# Nanobody mutations at the loops of a RidA family protein

Target, a RidA family protein from Chloroflexota: MDKLRKEYPDIAPTGPTHVRAVRYGDLMFMSGVTALGTSAYGKSIVEQAGAALSKIKNILGKENASMDDIVKLTTYVTNVEDYREFEEQINNVWAEAFNGEYPANSLIGVAALAHEGLSIEIEAIVGF

Starting nanobody (VHH): EVQLVESGGGLVQAGGSLRLSCVASGITGGLLTMAWYRQPPGNERDWVATIKGDKLYYADSVKGRFTVSRDNAKNTLYLQMNSLEPEDTATYYCWDYIRNIWGQGTLVTVSS

The site lay in the target's loops, mainly the stretch from E7 to V19, together with L36, G37, Y41 and H115. Residues are numbered sequentially along each chain, without an antibody numbering scheme. All structures and binding outcomes here were computed, and none was measured. Each candidate was built on and compared with the reference, the best design up to that point. Mutations always refer to the nanobody.

## CDR2 and CDR3 along the target's P13 loop

The first candidate was K52P + Y97Q + I98L. In CDR2, K52 formed a salt bridge with target E7 and hydrogen bonds to T14 and the backbone of G15 and H18. In CDR3, Y97 lay against target P13, T14, G15 and L36, and I98 against P16; both made backbone hydrogen bonds to H115.

Predicted binding was reduced. P52 only grazed the loop, Q97 and L98 kept the H115 bonds but packed less, and CDR1 lost its contacts. Proline has neither lysine's charge nor its hydrogen-bond donors, which plausibly contributed.

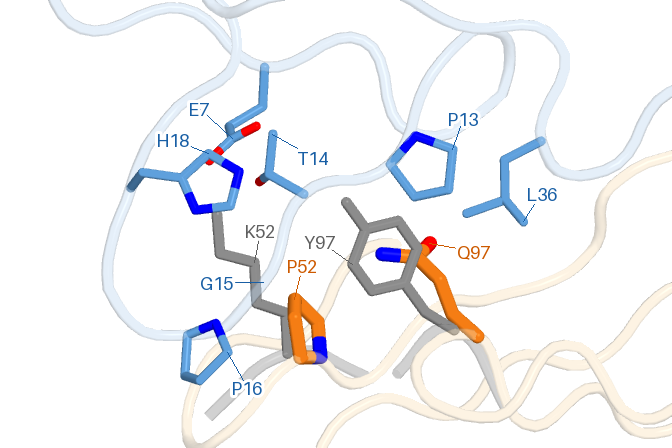
Y97Q and K52P near target E7, P13, T14 and H18, with old side chains in gray, new ones in orange and target residues in blue. These views use one predicted model apiece and draw its polar contacts as dashes; the description keeps to bonds found in a majority of the models.

K52H + Y97Q again replaced the lysine bridging to target E7 and the tyrosine covering P13. Predicted affinity was much lower, and the nanobody could not be placed with confidence. Histidine is shorter than lysine and mostly neutral, so it may have been a poor substitute, although its effect was not isolated.

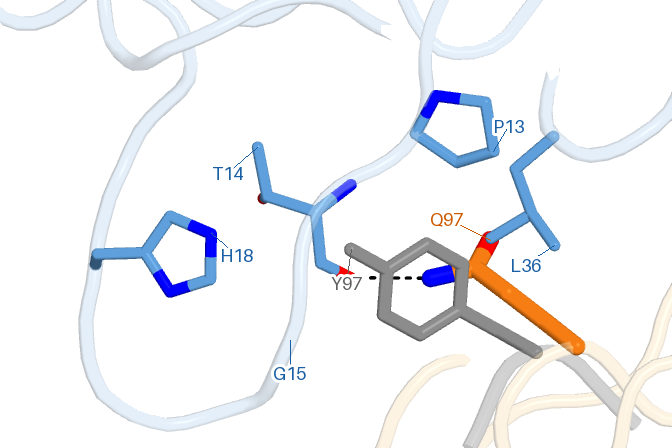
Y97Q beside target P13, T14, G15 and L36.

Next came Y57I + Y97S + I98V. The CDR2 residue Y57 rested on target E7 and P9, while Y97 and I98 covered the loop from P13 to P16. Predicted binding was sharply reduced, with no reliable pose. Shrinking all three side chains together may have removed too much packing surface.

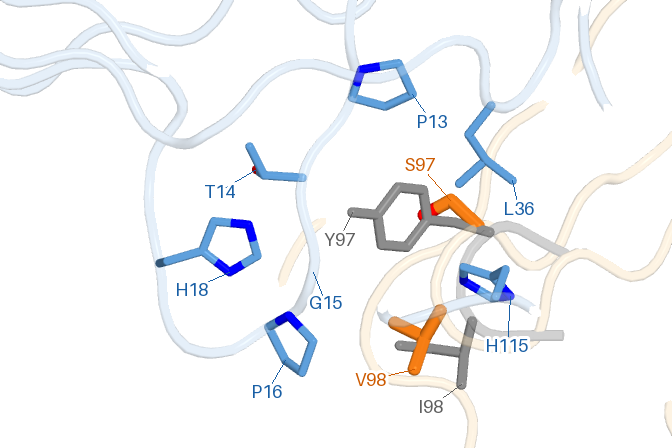
Y97S and I98V near target P13, P16 and H115.

Y97V + I98V + N100F changed the same two CDR3 residues along with N100, which touched target L36. This candidate had lower predicted affinity. F100 reached target L36, G37 and Y41, but V97 kept only P13, and both valines lacked the H115 backbone bond. Nanobody W95 also came away from L36 and G37, so the new ring may have gained its contacts at a neighbor's expense.

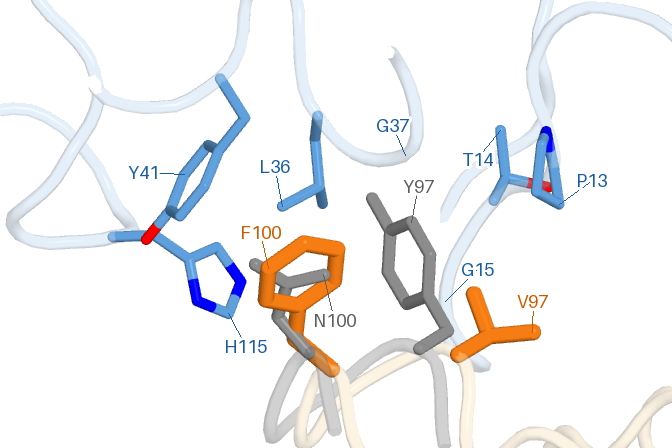
Y97V and N100F with target P13, L36, G37 and Y41.

N100V alone swapped the small amide beside target L36 for a branched hydrophobic group. Predicted binding was reduced. Although V100 touched L36 and H115, nanobody W95 lost target P13 and L36, and T33 lost its hydrogen bond. The valine seemed to unsettle the surrounding packing.

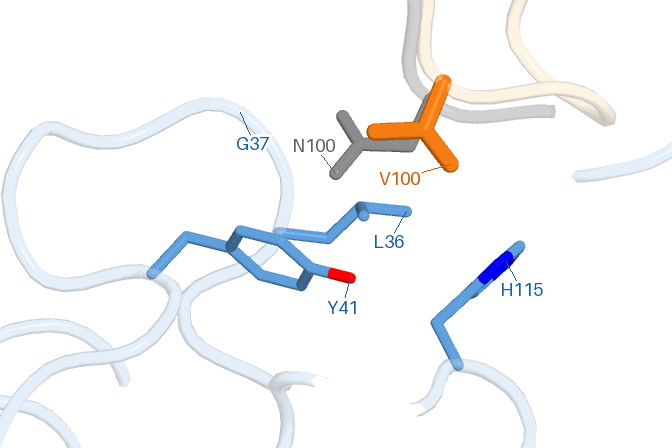
N100V among target L36, G37, Y41 and H115.

## CDR1 and its neighbors facing target T14 and G15

T33K replaced the CDR1 threonine that hydrogen-bonded to the backbone of target T14. The result was a large drop in predicted affinity and no dependable model of the complex. A long, charged side chain probably did not fit so close to the target backbone, with the nanobody's positive K52 already nearby.

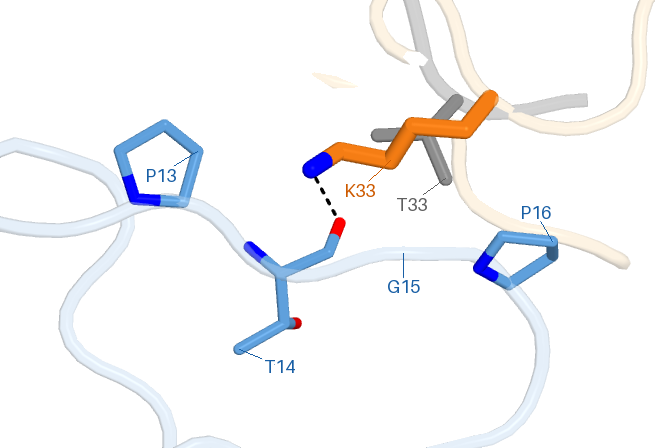
T33K next to target P13, T14, G15 and P16.

K52R + Y57F + I98L made conservative swaps at the lysine bonded to target E7 and the loop, the tyrosine on E7 and P9, and the isoleucine on P16. Predicted affinity came out lower. F57 packed as tyrosine had, and R52 retained the salt bridge. However, R52 made none of lysine's hydrogen bonds to the loop, and L98 left P16. Positive charge alone was apparently not enough to preserve the network at position 52.

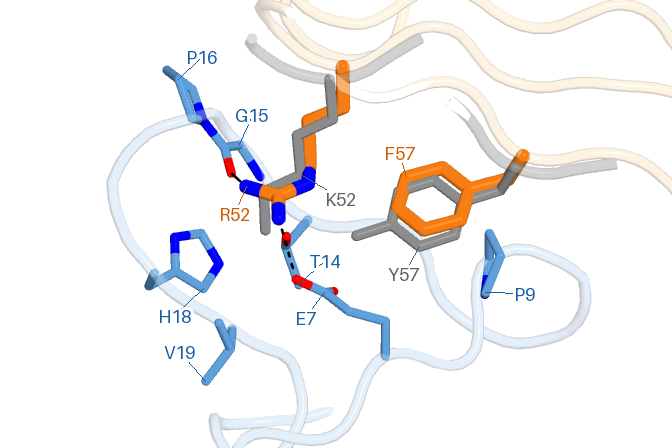
K52R and Y57F near target E7, P9, T14 and H18.

K52P + Y97W + N100Y altered the lysine paired with target E7 and both Y97 and N100, which flanked L36. Predicted binding was greatly reduced, and no trustworthy pose emerged. Loss of the lysine's bonds and crowding by larger rings were both possible causes.

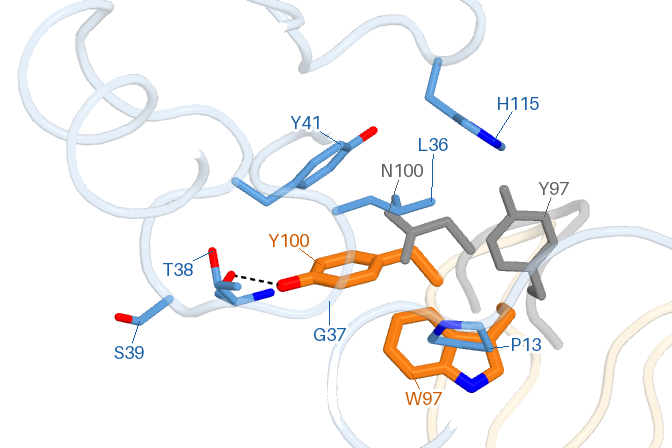
Y97W and N100Y around target P13, L36, Y41 and H115.

T33V + Y57N + Y97V touched all three CDRs. T33 had bonded to the target's T14 backbone, Y57 had covered E7 and P9, and Y97 had spanned P13 to G15 and L36, with a backbone bond to H115.

Predicted binding was improved, and this candidate became the reference. V33 packed against target G15, N57 against P9 and V97 against P13, while nanobody T50 gained contact with P9. Valine is about the size of threonine and may suit the exposed backbone of a glycine. Still, several contacts were lost, so the contacts did not explain the gain well, and no single mutation could be credited.

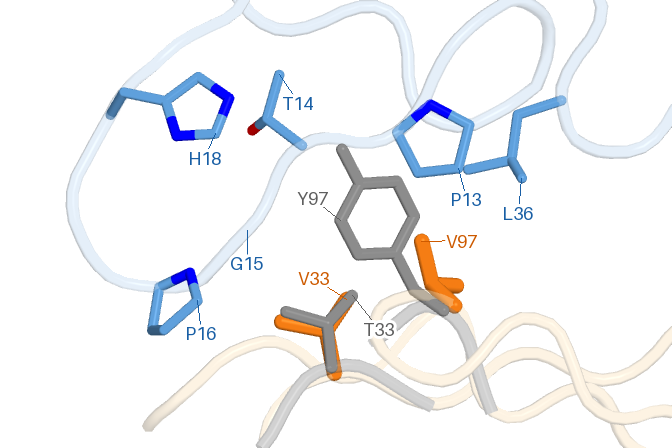
Y97V and T33V beside target P13, T14, G15 and P16.

## CDR2 near target E7 and P9

N57W put a large aromatic where asparagine touched only target P9. Predicted affinity was higher, and W57 was carried forward. It covered both E7 and P9. The broad indole face likely suited the proline ring and the aliphatic part of the glutamate.

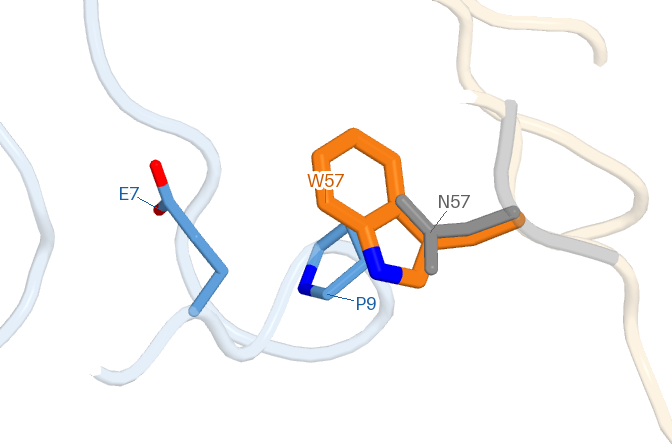
N57W against target E7 and P9.

K52Y + I98L followed. In the reference, K52 held its salt bridge and loop hydrogen bonds and also touched target P16, while I98 contacted P16 and the H115 backbone. Predicted binding was strongly reduced. The pose shifted, leaving Y52 on target P13, T14 and G15, and L98 on L36. New backbone hydrogen bonds to target P9 and D10 evidently did not make up for the lost lysine network and the weakened packing of nanobody V33 and W95.

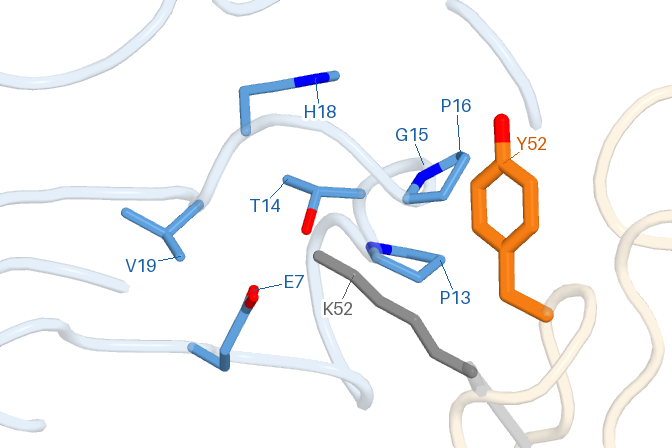
K52Y with target E7, P13, T14, G15 and H18.

## CDR3 at target L36, Y41 and H115

In T50Y + R99Y + N100Y, three residues became tyrosine. T50 had touched target P9, and R99 had only brushed H115. N100 by now packed against L36 and H115 and hydrogen-bonded to Y41. Predicted affinity was far lower. Y50 added contacts with target P13 and T14, but Y99 found no stable partner, and Y100 kept only L36, which nanobody W95 lost. Disruption around position 100 may have outweighed the additions.

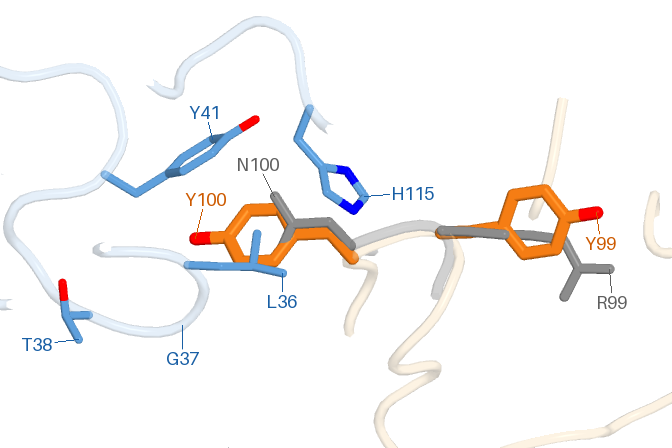
N100Y and R99Y near target L36, Y41 and H115.

R99W exchanged the arginine at the fringe of target H115 for tryptophan. Predicted binding was essentially unchanged, and the reference was kept. W99 was just as marginal a contact, suggesting that this side chain contributed little to the interface.

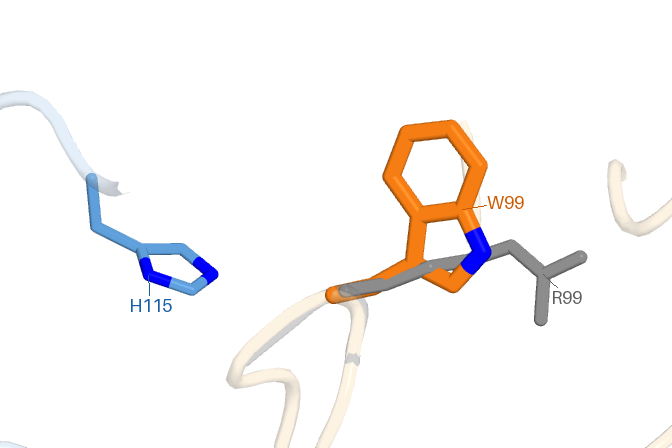
R99W beside target H115.

N100V was tried again, this time replacing an asparagine bonded to target Y41. Predicted affinity fell steeply. Valine still touched L36 and H115 but could not form the hydrogen bond, and nanobody W95 again lost L36. The position appeared to need more than hydrophobic contact.

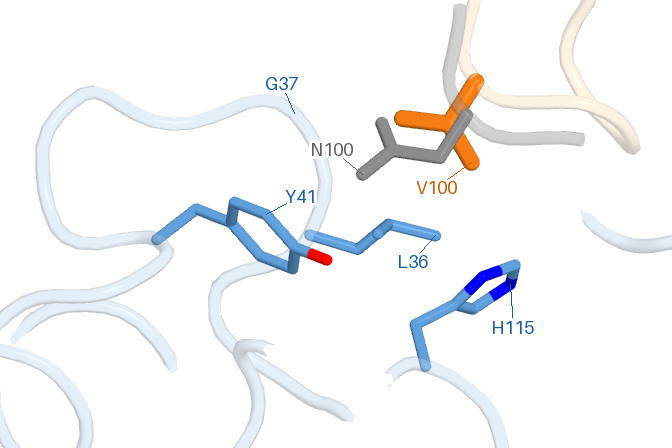
N100V facing target L36, Y41 and H115.

## Both ends of the site, target P9 and Y41

W57Y + R99K changed the tryptophan over target E7 and P9 and the arginine skimming H115. For this pair, predicted binding was reduced. Both new residues touched the same partners as before. Since position 99 had tolerated tryptophan, the smaller ring at 57 was the likelier cause, though it was not tested alone.

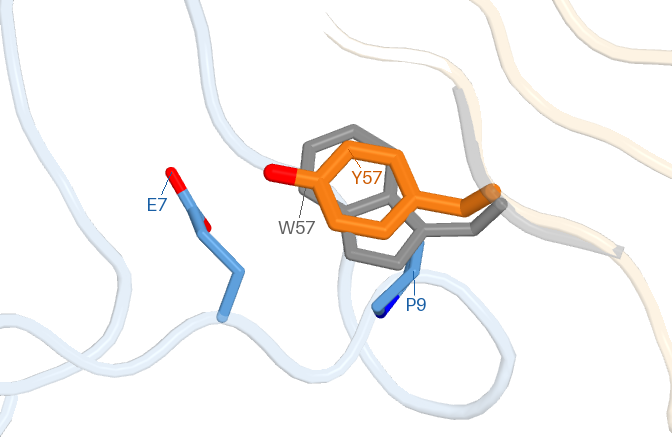
W57Y over target E7 and P9.

N100D turned the amide contacting target L36, Y41 and H115 into a carboxylate of nearly the same shape. Lower predicted affinity followed. D100 retained only L36. Aspartate lacks the amide's hydrogen-bond donor and is costlier to remove from water, either of which could account for the loss.

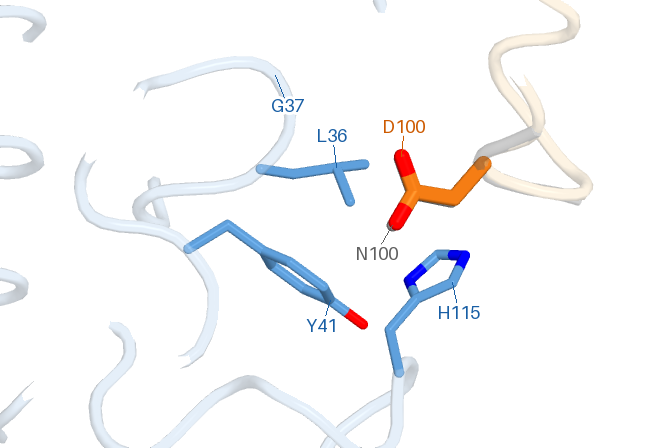
N100D near target L36, Y41 and H115.

T50G + L56I changed two CDR2 residues: T50 touched target P9, whereas L56 had no persistent target contact. Predicted binding was improved, and both mutations entered the reference. Neither new residue made steady contact, so the contacts offered no explanation. Removing the threonine side chain might have let neighboring residues settle, but the two mutations were not separated.

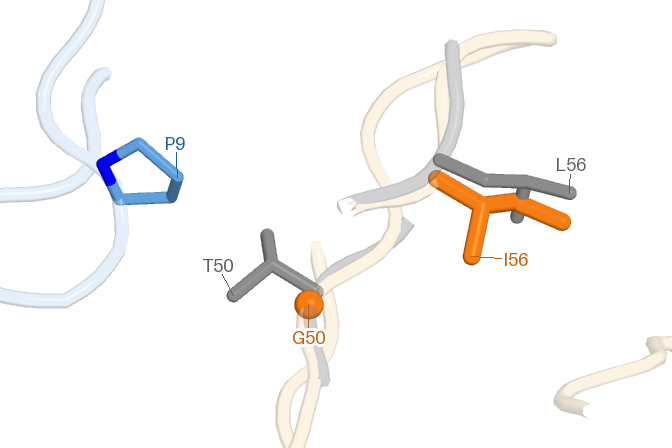
T50G and L56I, shown with target P9.

W57F + I98T + N100Y replaced the tryptophan on target E7 and P9, the isoleucine at P16 and H115, and the asparagine bonded to Y41. Predicted affinity was markedly lower. F57 kept its partners and T98 kept P16, but the hydrogen bonds to H115 and Y41 disappeared, and nanobody W95 lost target G37. Extra CDR1 packing on P16 seemingly could not offset the looser CDR3.

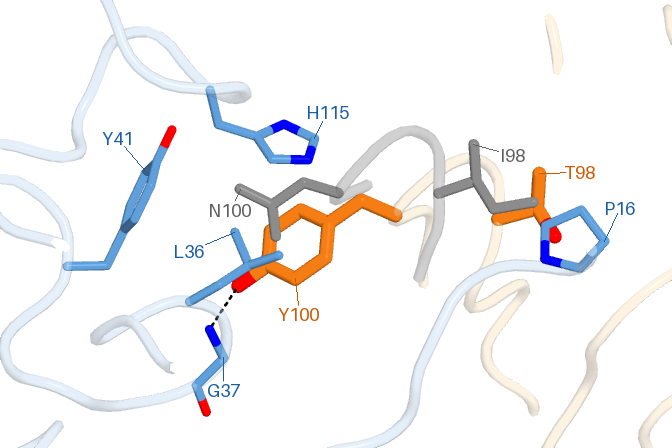
N100Y and I98T near target P16, L36, Y41 and H115.

V33T + K52Y restored threonine where valine lay on target G15 and replaced the lysine linking E7 to the loop. Predicted binding was heavily reduced. T33 only grazed the loop, without its original hydrogen bond, and Y52 packed on target P9 and P13. As before, aromatic packing appeared unable to stand in for lysine's polar bonds.

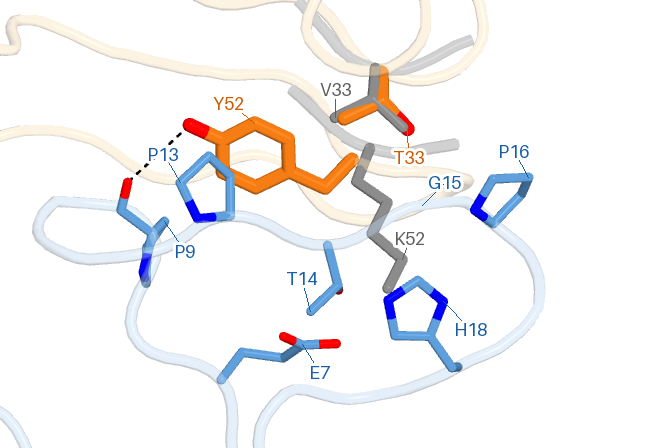
K52Y and V33T near target E7, P9, P13 and G15.

## The resulting design and its interface

The best design carried T33V + T50G + L56I + Y57W + Y97V. Its predicted affinity was much higher than that of the starting nanobody, and its interface was modelled with confidence.

Final sequence: EVQLVESGGGLVQAGGSLRLSCVASGITGGLLVMAWYRQPPGNERDWVAGIKGDKIWYADSVKGRFTVSRDNAKNTLYLQMNSLEPEDTATYYCWDVIRNIWGQGTLVTVSS

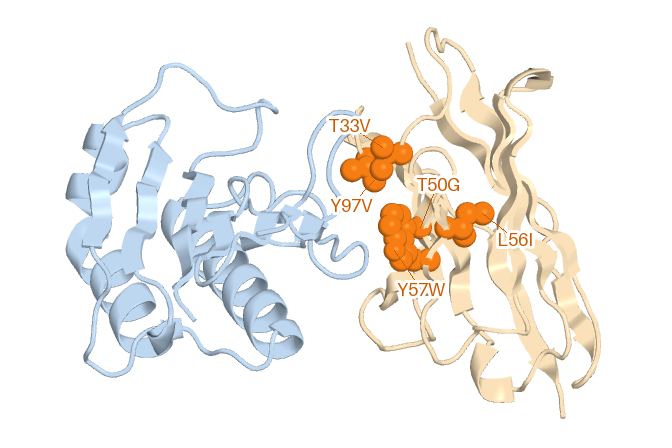
The final complex, with the target in pale blue, the nanobody in pale orange and side chains that differ from the start as orange spheres.

The predictions favored two polar anchors on the nanobody. K52 joined target E7 to T14 and the backbone of G15 and H18; every candidate replacing it fared worse, though always alongside other mutations. N100 offered a small neutral amide to target Y41, and both valine and aspartate lowered predicted affinity on their own.

Around these anchors, the predictions favored broad aromatic faces at the target's prolines: W57 on E7 and P9, framework W47 on P9 and D10, and W95 on P13, L36 and G37. W47 and W95 were never mutated, so their importance was inferred from contacts. Compact aliphatic residues lined the loop, with V33 on target G15, V97 on P13, and I98 on P16 while bonding through its backbone to H115. Position 50 needed no side chain when paired with I56, and position 99 seemed permissive.

The predictions argued against lysine at 33, against replacing K52 or I98 even conservatively, and against hydrophobic, aromatic or acidic residues at 100, where substitutions often loosened the packing of W95 on the target.